# Fitting a helical minibinder to a nuclear transport factor 2 family protein

The surface this binder covers has two main parts: a helix rich in alanine, and a stretch of short helices and loops near the C-terminus, with exposed valine, leucine and tryptophan side chains. It belongs to a nuclear transport factor 2 family protein from Sphingomonadaceae.

Target sequence: MSMHPGTTSAQSNFAEDRLAIVNLFAAYAHFANVGDIDGWANCFTSDATYAVSAPRAPGIPLPIAQVVAAETPQFAAYRRMLDDPDSGERKIYCIVNPYVVTQDASSASIVCELVQLRAQPTGPAPRIQLTGTYSGDLVKRDGEWRIFRWAISTTRQPESVSEVPALWWLNVAASKDGDWRAPAEQA

The binder has 69 residues in three helices.

Starting design: NKEVKELVKELKKLTKEFGEEEGLSKEEVKSKVDFIDDIEKEANNPKTKKSQKKAHIDLLKNLIKRLKS

A model of the two together, with the target as the first chain:
Amino acid sequence: MSMHPGTTSAQSNFAEDRLAIVNLFAAYAHFANVGDIDGWANCFTSDATYAVSAPRAPGIPLPIAQVVAAETPQFAAYRRMLDDPDSGERKIYCIVNPYVVTQDASSASIVCELVQLRAQPTGPAPRIQLTGTYSGDLVKRDGEWRIFRWAISTTRQPESVSEVPALWWLNVAASKDGDWRAPAEQA
Amino acid sequence: NKEVKELVKELKKLTKEFGEEEGLSKEEVKSKVDFIDDIEKEANNPKTKKSQKKAHIDLLKNLIKRLKS
Repeated sequence: MSMHPGTTSAQSNFAEDRLAIVNLFAAYAHFANVGDIDGWANCFTSDATYAVSAPRAPGIPLPIAQVVAAETPQFAAYRRMLDDPDSGERKIYCIVNPYVVTQDASSASIVCELVQLRAQPTGPAPRIQLTGTYSGDLVKRDGEWRIFRWAISTTRQPESVSEVPALWWLNVAASKDGDWRAPAEQA
Repeated sequence: NKEVKELVKELKKLTKEFGEEEGLSKEEVKSKVDFIDDIEKEANNPKTKKSQKKAHIDLLKNLIKRLKS
């Protein structure tokens, strides 16, 4: 019950904007889980950046168009796998604990966690493959909320190139002069 | 098309050198080379929009620059 004078129409749209913001991340995960590169890319502004960091490999923001180019063959391979009744593992991205940190009429910031599950149509129980923390800045342009800056910090070093194949490559290049692997003591 | 081929050749060379320097297994290096081949296929795909083809070329250039630095 709001009786305060001076409430603007921008405040009356706050709840609708919050719902659109939260739904954006559900859509982001859904598009990844079904191999829809076009839907996934449309979650971002055309001038967005994306950075992938691991504990010993800090990421550098890359233009989203280059990230989409790197992801396109991976999404295509995954989509073909989903159409195969004998196909192997499913990747299930779960965006958890979406916390909208700031929000105004045209911008917002968010923090959430990623839990990536791997599951098979038959066989062993699902396992957790990857965890990490996302942070992002979002903008509303032309009536649509989209990601303008996206970053994930994974909780462990990738064990193989298949975990984050395209973005691992970009992350390795960004940390070339650092130690991108977990340290091993000299033998 | 010619530009893409030259970028791919250079990137593969740098990738193999990086793999030797960092002690990557042959399988790890092959995975990186296969990824580069996939980018080349998408860059040469006639159904890929012109703006997307540019993004593939820019990606190849960016990876080369970062591996050289």

Binder helices 2 and 3 lie against the target helix running from Ala65 to Gln74, and all three binder helices reach the region around target Trp169. Every structure and outcome here is computed, not measured. Each design is compared with the working design, the best one so far.

## The middle of helix 2 and the outer positions

Problem: What does I39L do in binder helix 2?

Solution: It ranks better and becomes the working design. Ile39 has no steady contact with the target, whereas Leu39 grazes target Ala69, Ala70 and Pro73. Leucine branches farther from the backbone, which may help it reach this shallow, nonpolar patch.

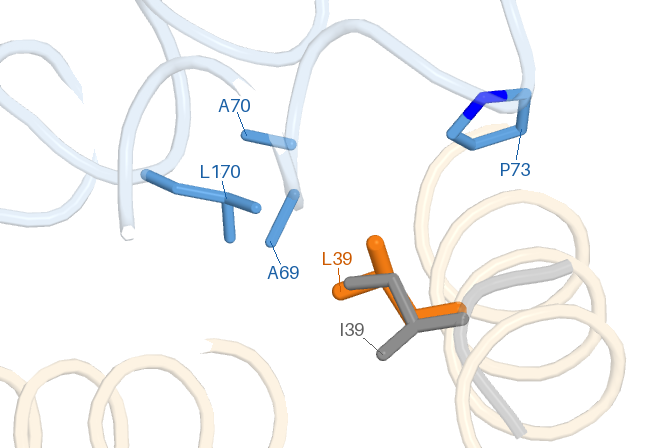
The I39L site with target Ala69, Ala70, Pro73 and Leu170, showing the old side chain in gray, the new one in orange and target residues in blue. Dashes in these pictures mark polar contacts in a single prediction; the text counts only contacts that most of the models share.

Problem: How does V8A fare in helix 1?

Solution: The design ranks worse, so Val8 stays. Neither valine nor alanine makes steady contact with the target here, leaving the drop unexplained by the interface.

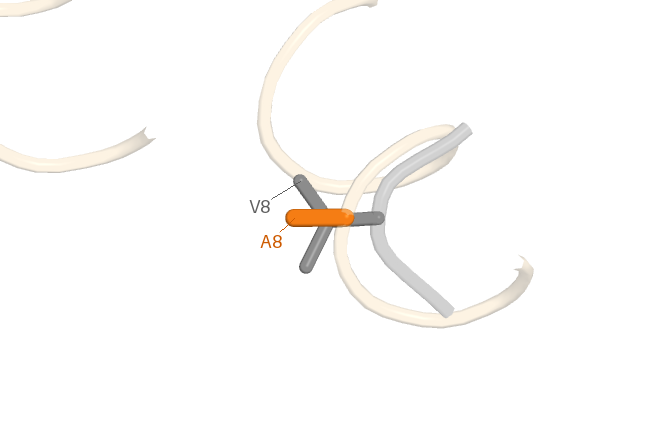
The V8A site, with no target residue near enough to draw.

Problem: What comes of S51T in helix 3?

Solution: The ranking is about the same, and the working design keeps Ser51. Threonine adds a methyl group, but neither side chain engages the target.

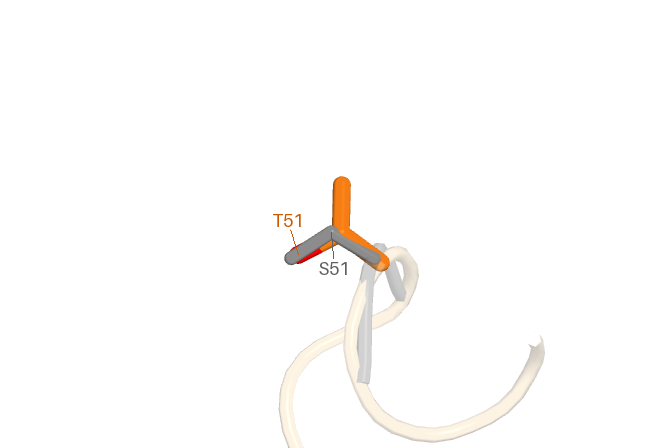
The S51T site, with no target residue in range.

## The binder's tip and its aromatic contacts

Problem: What happens with L67D, near the end of helix 3?

Solution: It ranks worse. Leu67 makes a backbone hydrogen bond with target Lys176, while Asp67 only brushes that residue. Farther away, binder Leu24, Glu28 and Lys32 lose contacts with target Val161. An acid beside a lysine may sound attractive, but the modelled interface gives up contacts at both sites.

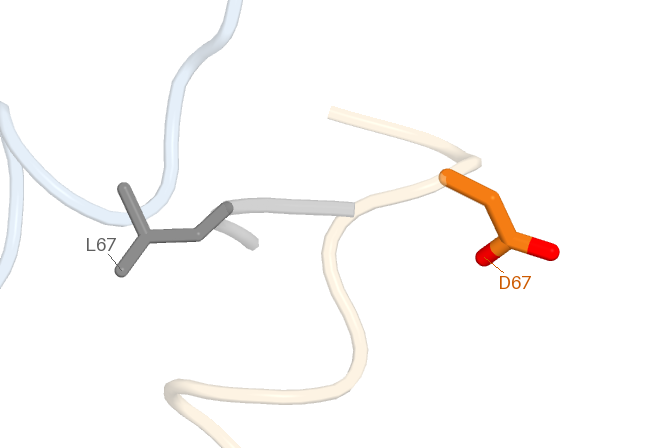
L67D, with the old binder laid onto the new pose and no target residue close enough to draw.

Problem: How does F35L/H56R, in helices 2 and 3, compare?

Solution: This pair ranks far worse, with no reliable placement on the target. In the working design, Phe35 rests on target Ala70 and Ala166, bridging the two parts of the site, and His56 rests on Ala69. Leucine may be too small for the bridge, or arginine poorly suited to an alanine surface. The pair cannot separate these explanations.

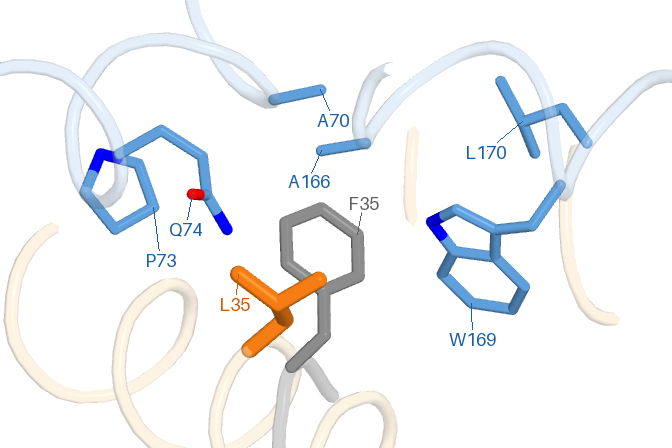
The F35L site among target Ala70, Pro73, Ala166, Trp169 and Leu170.

Problem: What does R66I/L67E do at the tip of helix 3?

Solution: The design ranks worse. Arg66 lies against target Ile60 and hydrogen bonds to the backbone of Leu170. Ile66, whose side chain cannot donate a hydrogen bond, contacts Val172 and Ala173 instead. Glu67 keeps the backbone bond to target Lys176, yet the same Val161 contacts vanish as with L67D. That shared loss suggests an acid at position 67 unsettles the wider interface, though Ile66 may contribute.

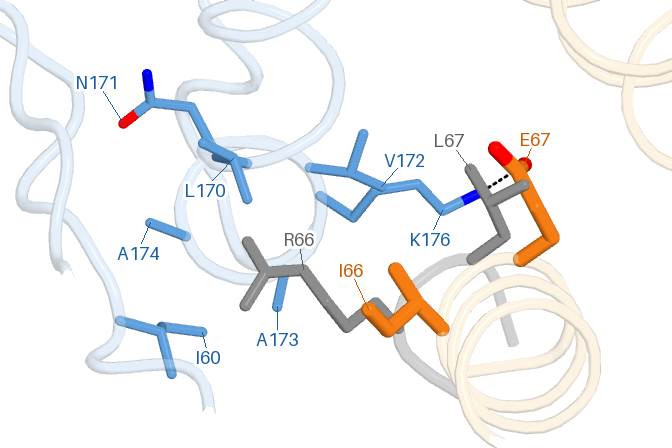
R66I/L67E near target Ile60, Leu170, Val172, Ala173 and Lys176.

Problem: Where does F18E, in helix 1, land?

Solution: It ranks worse. Phe18 lies against target Trp169, while Glu18 finds no lasting partner. The binder shifts, and its Leu24 and Glu28 lose contacts with target Val161. A charged carboxylate is probably a poor replacement for a broad nonpolar ring beside tryptophan.

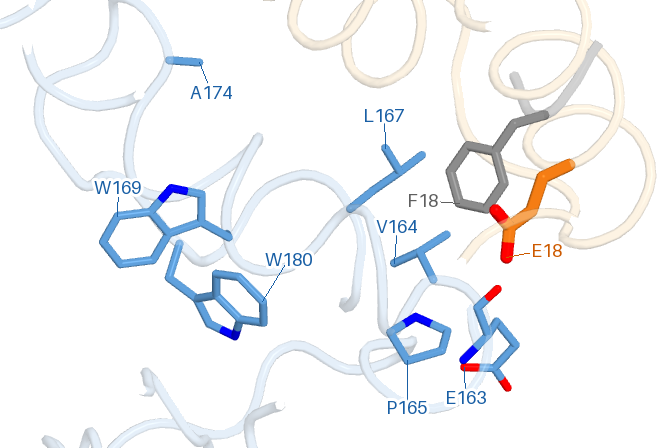
F18E with target Val164, Pro165, Leu167, Trp169 and Trp180.

## Helix 3 and the alanine-rich helix

Problem: What is the effect of K53R/H56F, both in helix 3?

Solution: The pair ranks better and joins Leu39 in the working design. His56 contacts target Ala69, and Phe56 extends that contact to Thr72. A larger, less polar ring plausibly suits their methyl groups. Position 53 has no steady target contact before or after, so Phe56 is the likelier cause, although it is not tested alone.

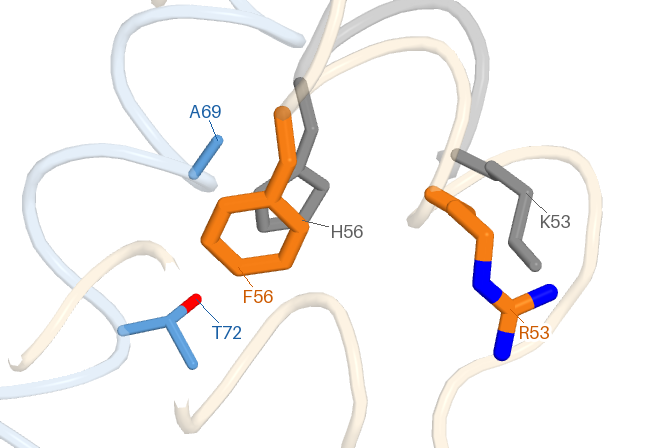
K53R/H56F with target Ala69 and Thr72.

Problem: How does A55R/L59A/L67F fare along the same helix?

Solution: It ranks far worse, and its position on the target is uncertain. In the working design, Ala55 meets target Ala65, Leu59 covers Gln66, Ala69 and Ala70, and Leu67 now sits against Ala173. Arginine could crowd the first site, alanine could leave a gap at the second, and phenylalanine could overfill the third. None can be singled out.

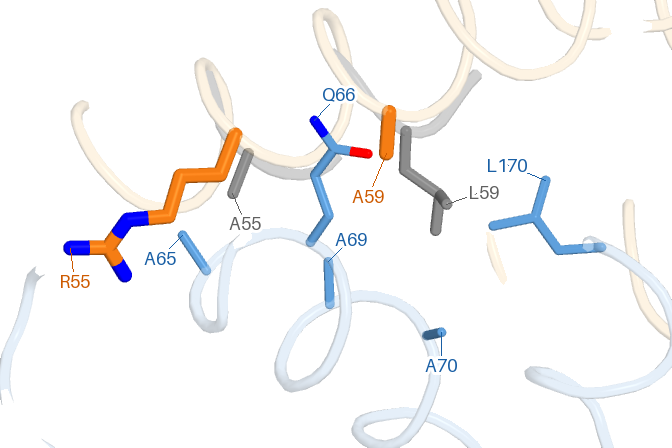
A55R/L59A, with the variant laid onto the earlier design's pose beside target Ala65, Gln66, Ala69 and Ala70.

Problem: What about E22Q/L59I/L63I, in helices 1 and 3?

Solution: This design also ranks far worse, with no dependable pose. Glu22 only skims target Arg181, but Leu59 lies on the alanine-rich helix and Leu63 contacts target Trp169 and Leu170. Isoleucine has leucine's size but branches next to the backbone, which may spoil the fit. Losing the charge at position 22 could also matter.

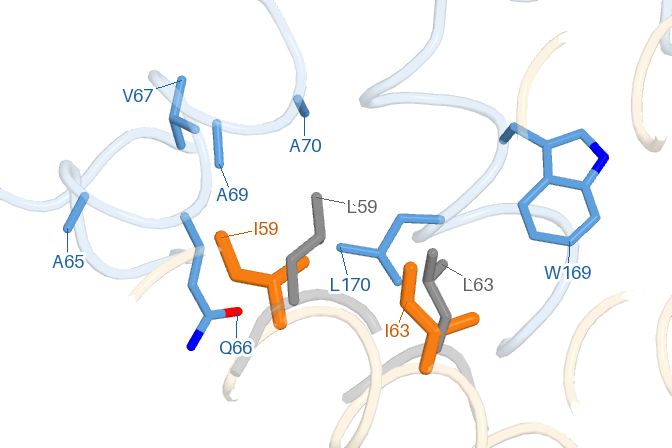
L59I/L63I, with the variant laid onto the earlier design's pose near target Gln66, Ala70, Trp169 and Leu170.

Problem: What follows from E3V/D58T/L59I, also in helices 1 and 3?

Solution: Again the design ranks far worse and cannot be placed with confidence. Glu3 has no steady target contact, while Asp58 and Leu59 both lean on target Gln66. Every design that replaces Leu59 loses a reliable pose, suggesting that its shape matters, though each carries other substitutions too.

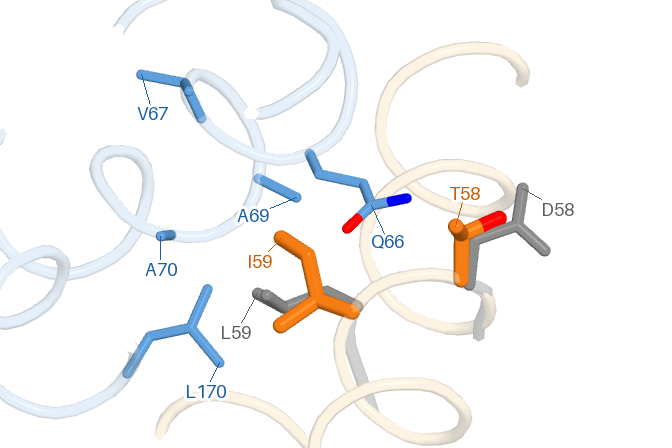
D58T/L59I, with the variant laid onto the earlier design's pose beside target Gln66, Ala69, Ala70 and Leu170.

## Both ends of helix 2 and the target's loops

Problem: How does E28M/K32V compare, early in helix 2?

Solution: It ranks worse. Lys32 hydrogen bonds to the backbone of target Val161 and Val164 while lying against Val161 and Trp169. Val32 keeps only the Trp169 contact. Met28, like Glu28, just skims the region around target Ser160, and binder Ser31 gains a contact with Val161. The likely cost is the lysine, whose long chain packs while its amino group reaches backbone oxygens.

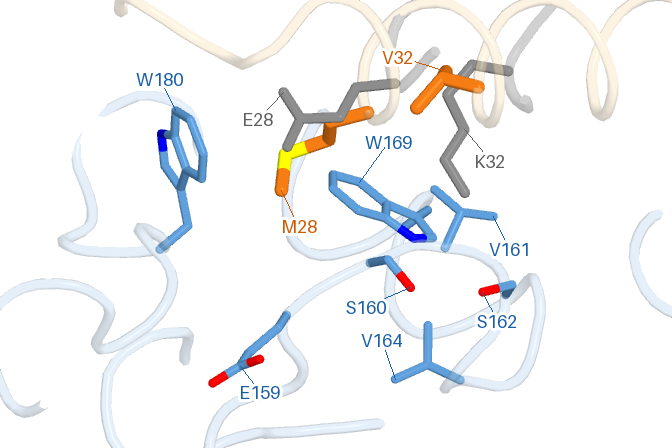
E28M/K32V with target Ser160, Val161, Ser162, Val164 and Trp169.

Problem: What does E42L/L67V do, late in helices 2 and 3?

Solution: The pair ranks far worse. Leu42 keeps the contacts Glu42 makes with target Thr72 and Pro73, and binder Phe35 gains one with Pro73. Val67 gives up leucine's packing on target Ala173 and only brushes Trp169 and Val172. The shorter side chain may fit poorly, but these contacts do not fully explain so large a drop.

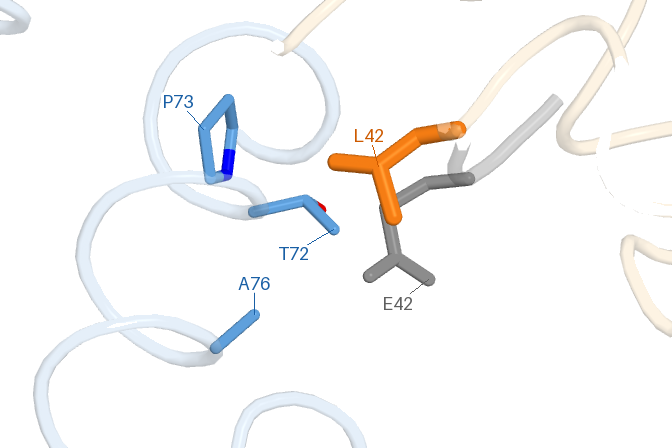
The E42L site beside target Thr72, Pro73 and Ala76.

Problem: How does E22Y fare at the end of helix 1?

Solution: It ranks about level, and Glu22 stays. Tyrosine settles against target Arg181 and Ala182, where glutamate only grazes Arg181. The added packing may merely offset the loss of a negative charge near the arginine.

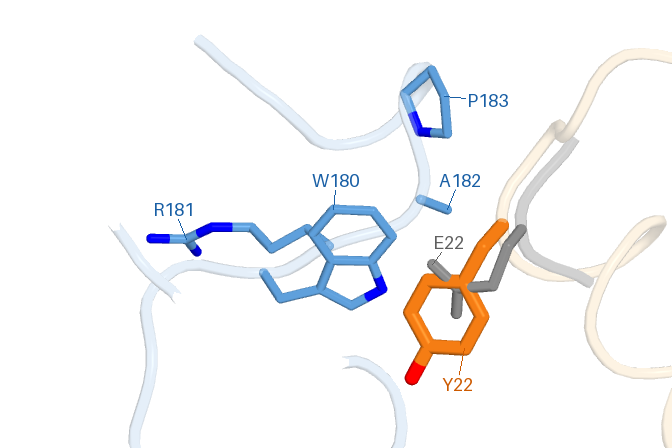
E22Y with target Trp180, Arg181, Ala182 and Pro183.

Problem: What comes of E28K/L39I/E42I, all in helix 2?

Solution: The design ranks far worse. Lys28 leaves target Ser160, Val161 and Ser162 for glancing contacts with Glu159, Trp180 and Ala182. Ile39 still meets Pro73, and Ile42 still meets Thr72 and Pro73. Returning to Ile39 undoes an earlier gain, but the charge reversal and the replacement of Glu42 may share the cost.

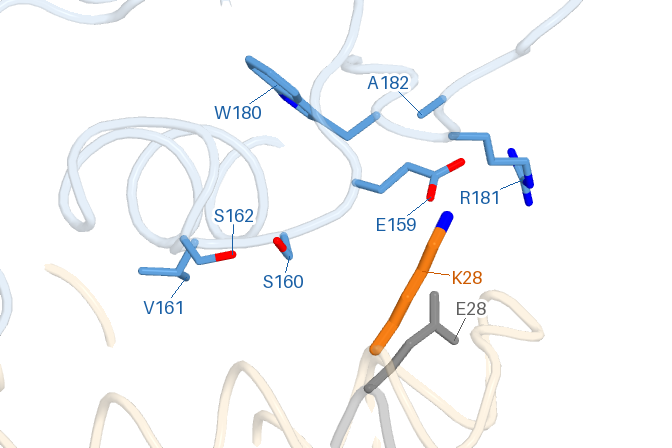
The E28K site near target Glu159, Val161, Ser162, Trp180 and Ala182.

Problem: Where does E28R/F56N, in helices 2 and 3, land?

Solution: It ranks worse. Arg28 moves onto target Trp180 and Ala182, while Asn56 loses Thr72 and only just reaches Ala69. The binder shifts: its Gln52 gains a hydrogen bond to the backbone of target Ala65 and a contact with Val68, and its Asp58 leaves Gln66. The result is consistent with position 56 favoring a large nonpolar ring, though Arg28 may also contribute.

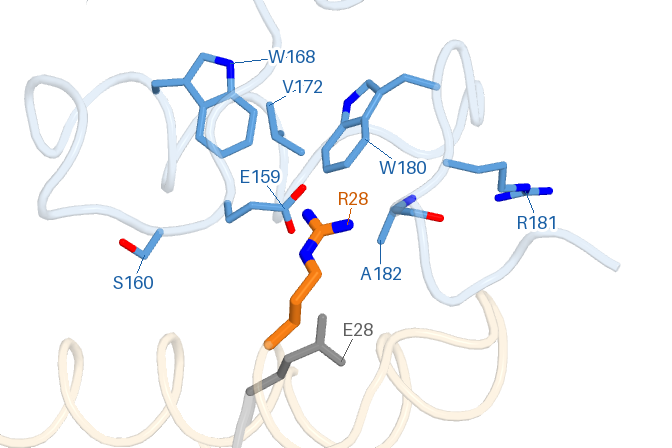
The E28R site with target Glu159, Ser160, Trp180 and Ala182.

Problem: What does V8A/L24A/S31E do across helix 1, the loop after it and helix 2?

Solution: It ranks better and becomes the working design. Ala24 keeps the contact Leu24 makes with target Val161. Ser31 grazes Val161, whereas Glu31 grazes Ser162, and binder Glu28 gains a hydrogen bond to the Ser162 backbone. Ala8 still has no steady target contact. Since V8A alone ranked worse in an earlier design, the gain probably comes from the other substitutions, perhaps by letting helix 2 settle closer.

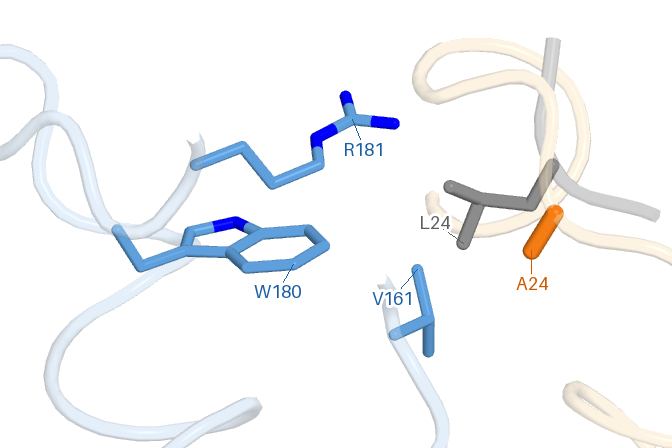
The L24A site with target Val161, Trp180 and Arg181.

## The whole interface

The best design overall carries V8A/L24A/S31E/I39L/K53R/H56F. It ranks far better than the start, and its interface is predicted with confidence.

Final design: NKEVKELAKELKKLTKEFGEEEGASKEEVKEKVDFIDDLEKEANNPKTKKSQRKAFIDLLKNLIKRLKS

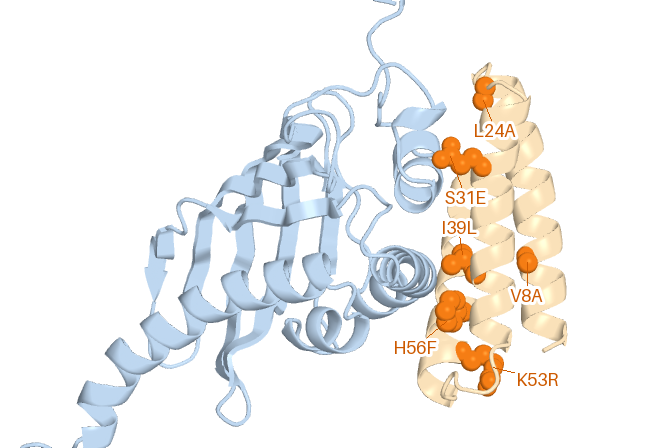
The final complex, with the target in pale blue, the binder in pale orange and side chains that differ from the start as orange spheres.

The predictions favor a nonpolar center with carefully matched shapes. Binder Leu39, Ala55, Phe56 and Leu59 cover the target's alanine-rich helix, and Phe35 bridges from target Ala70 to Ala166, Leu167 and Leu170. Binder Leu63 adds packing around Leu170, while Phe18 supplies an aromatic partner for target Trp169.

Around that center, the models favor polar side chains that can reach hydrogen-bond partners. Binder Glu28 and Lys32 hold the target backbone between Val161 and Val164, Asn62 bonds to target Gln66, and Arg66 bonds to target Asn171. A small alanine suffices at binder position 24.

The predictions argue against an acid at binder position 18 or 67, and against isoleucine at 39. More tentatively, because the substitutions came in groups, they disfavor replacing Phe35, Leu59 or Glu42, shortening Lys32, making position 28 positive, or putting arginine or asparagine at 56.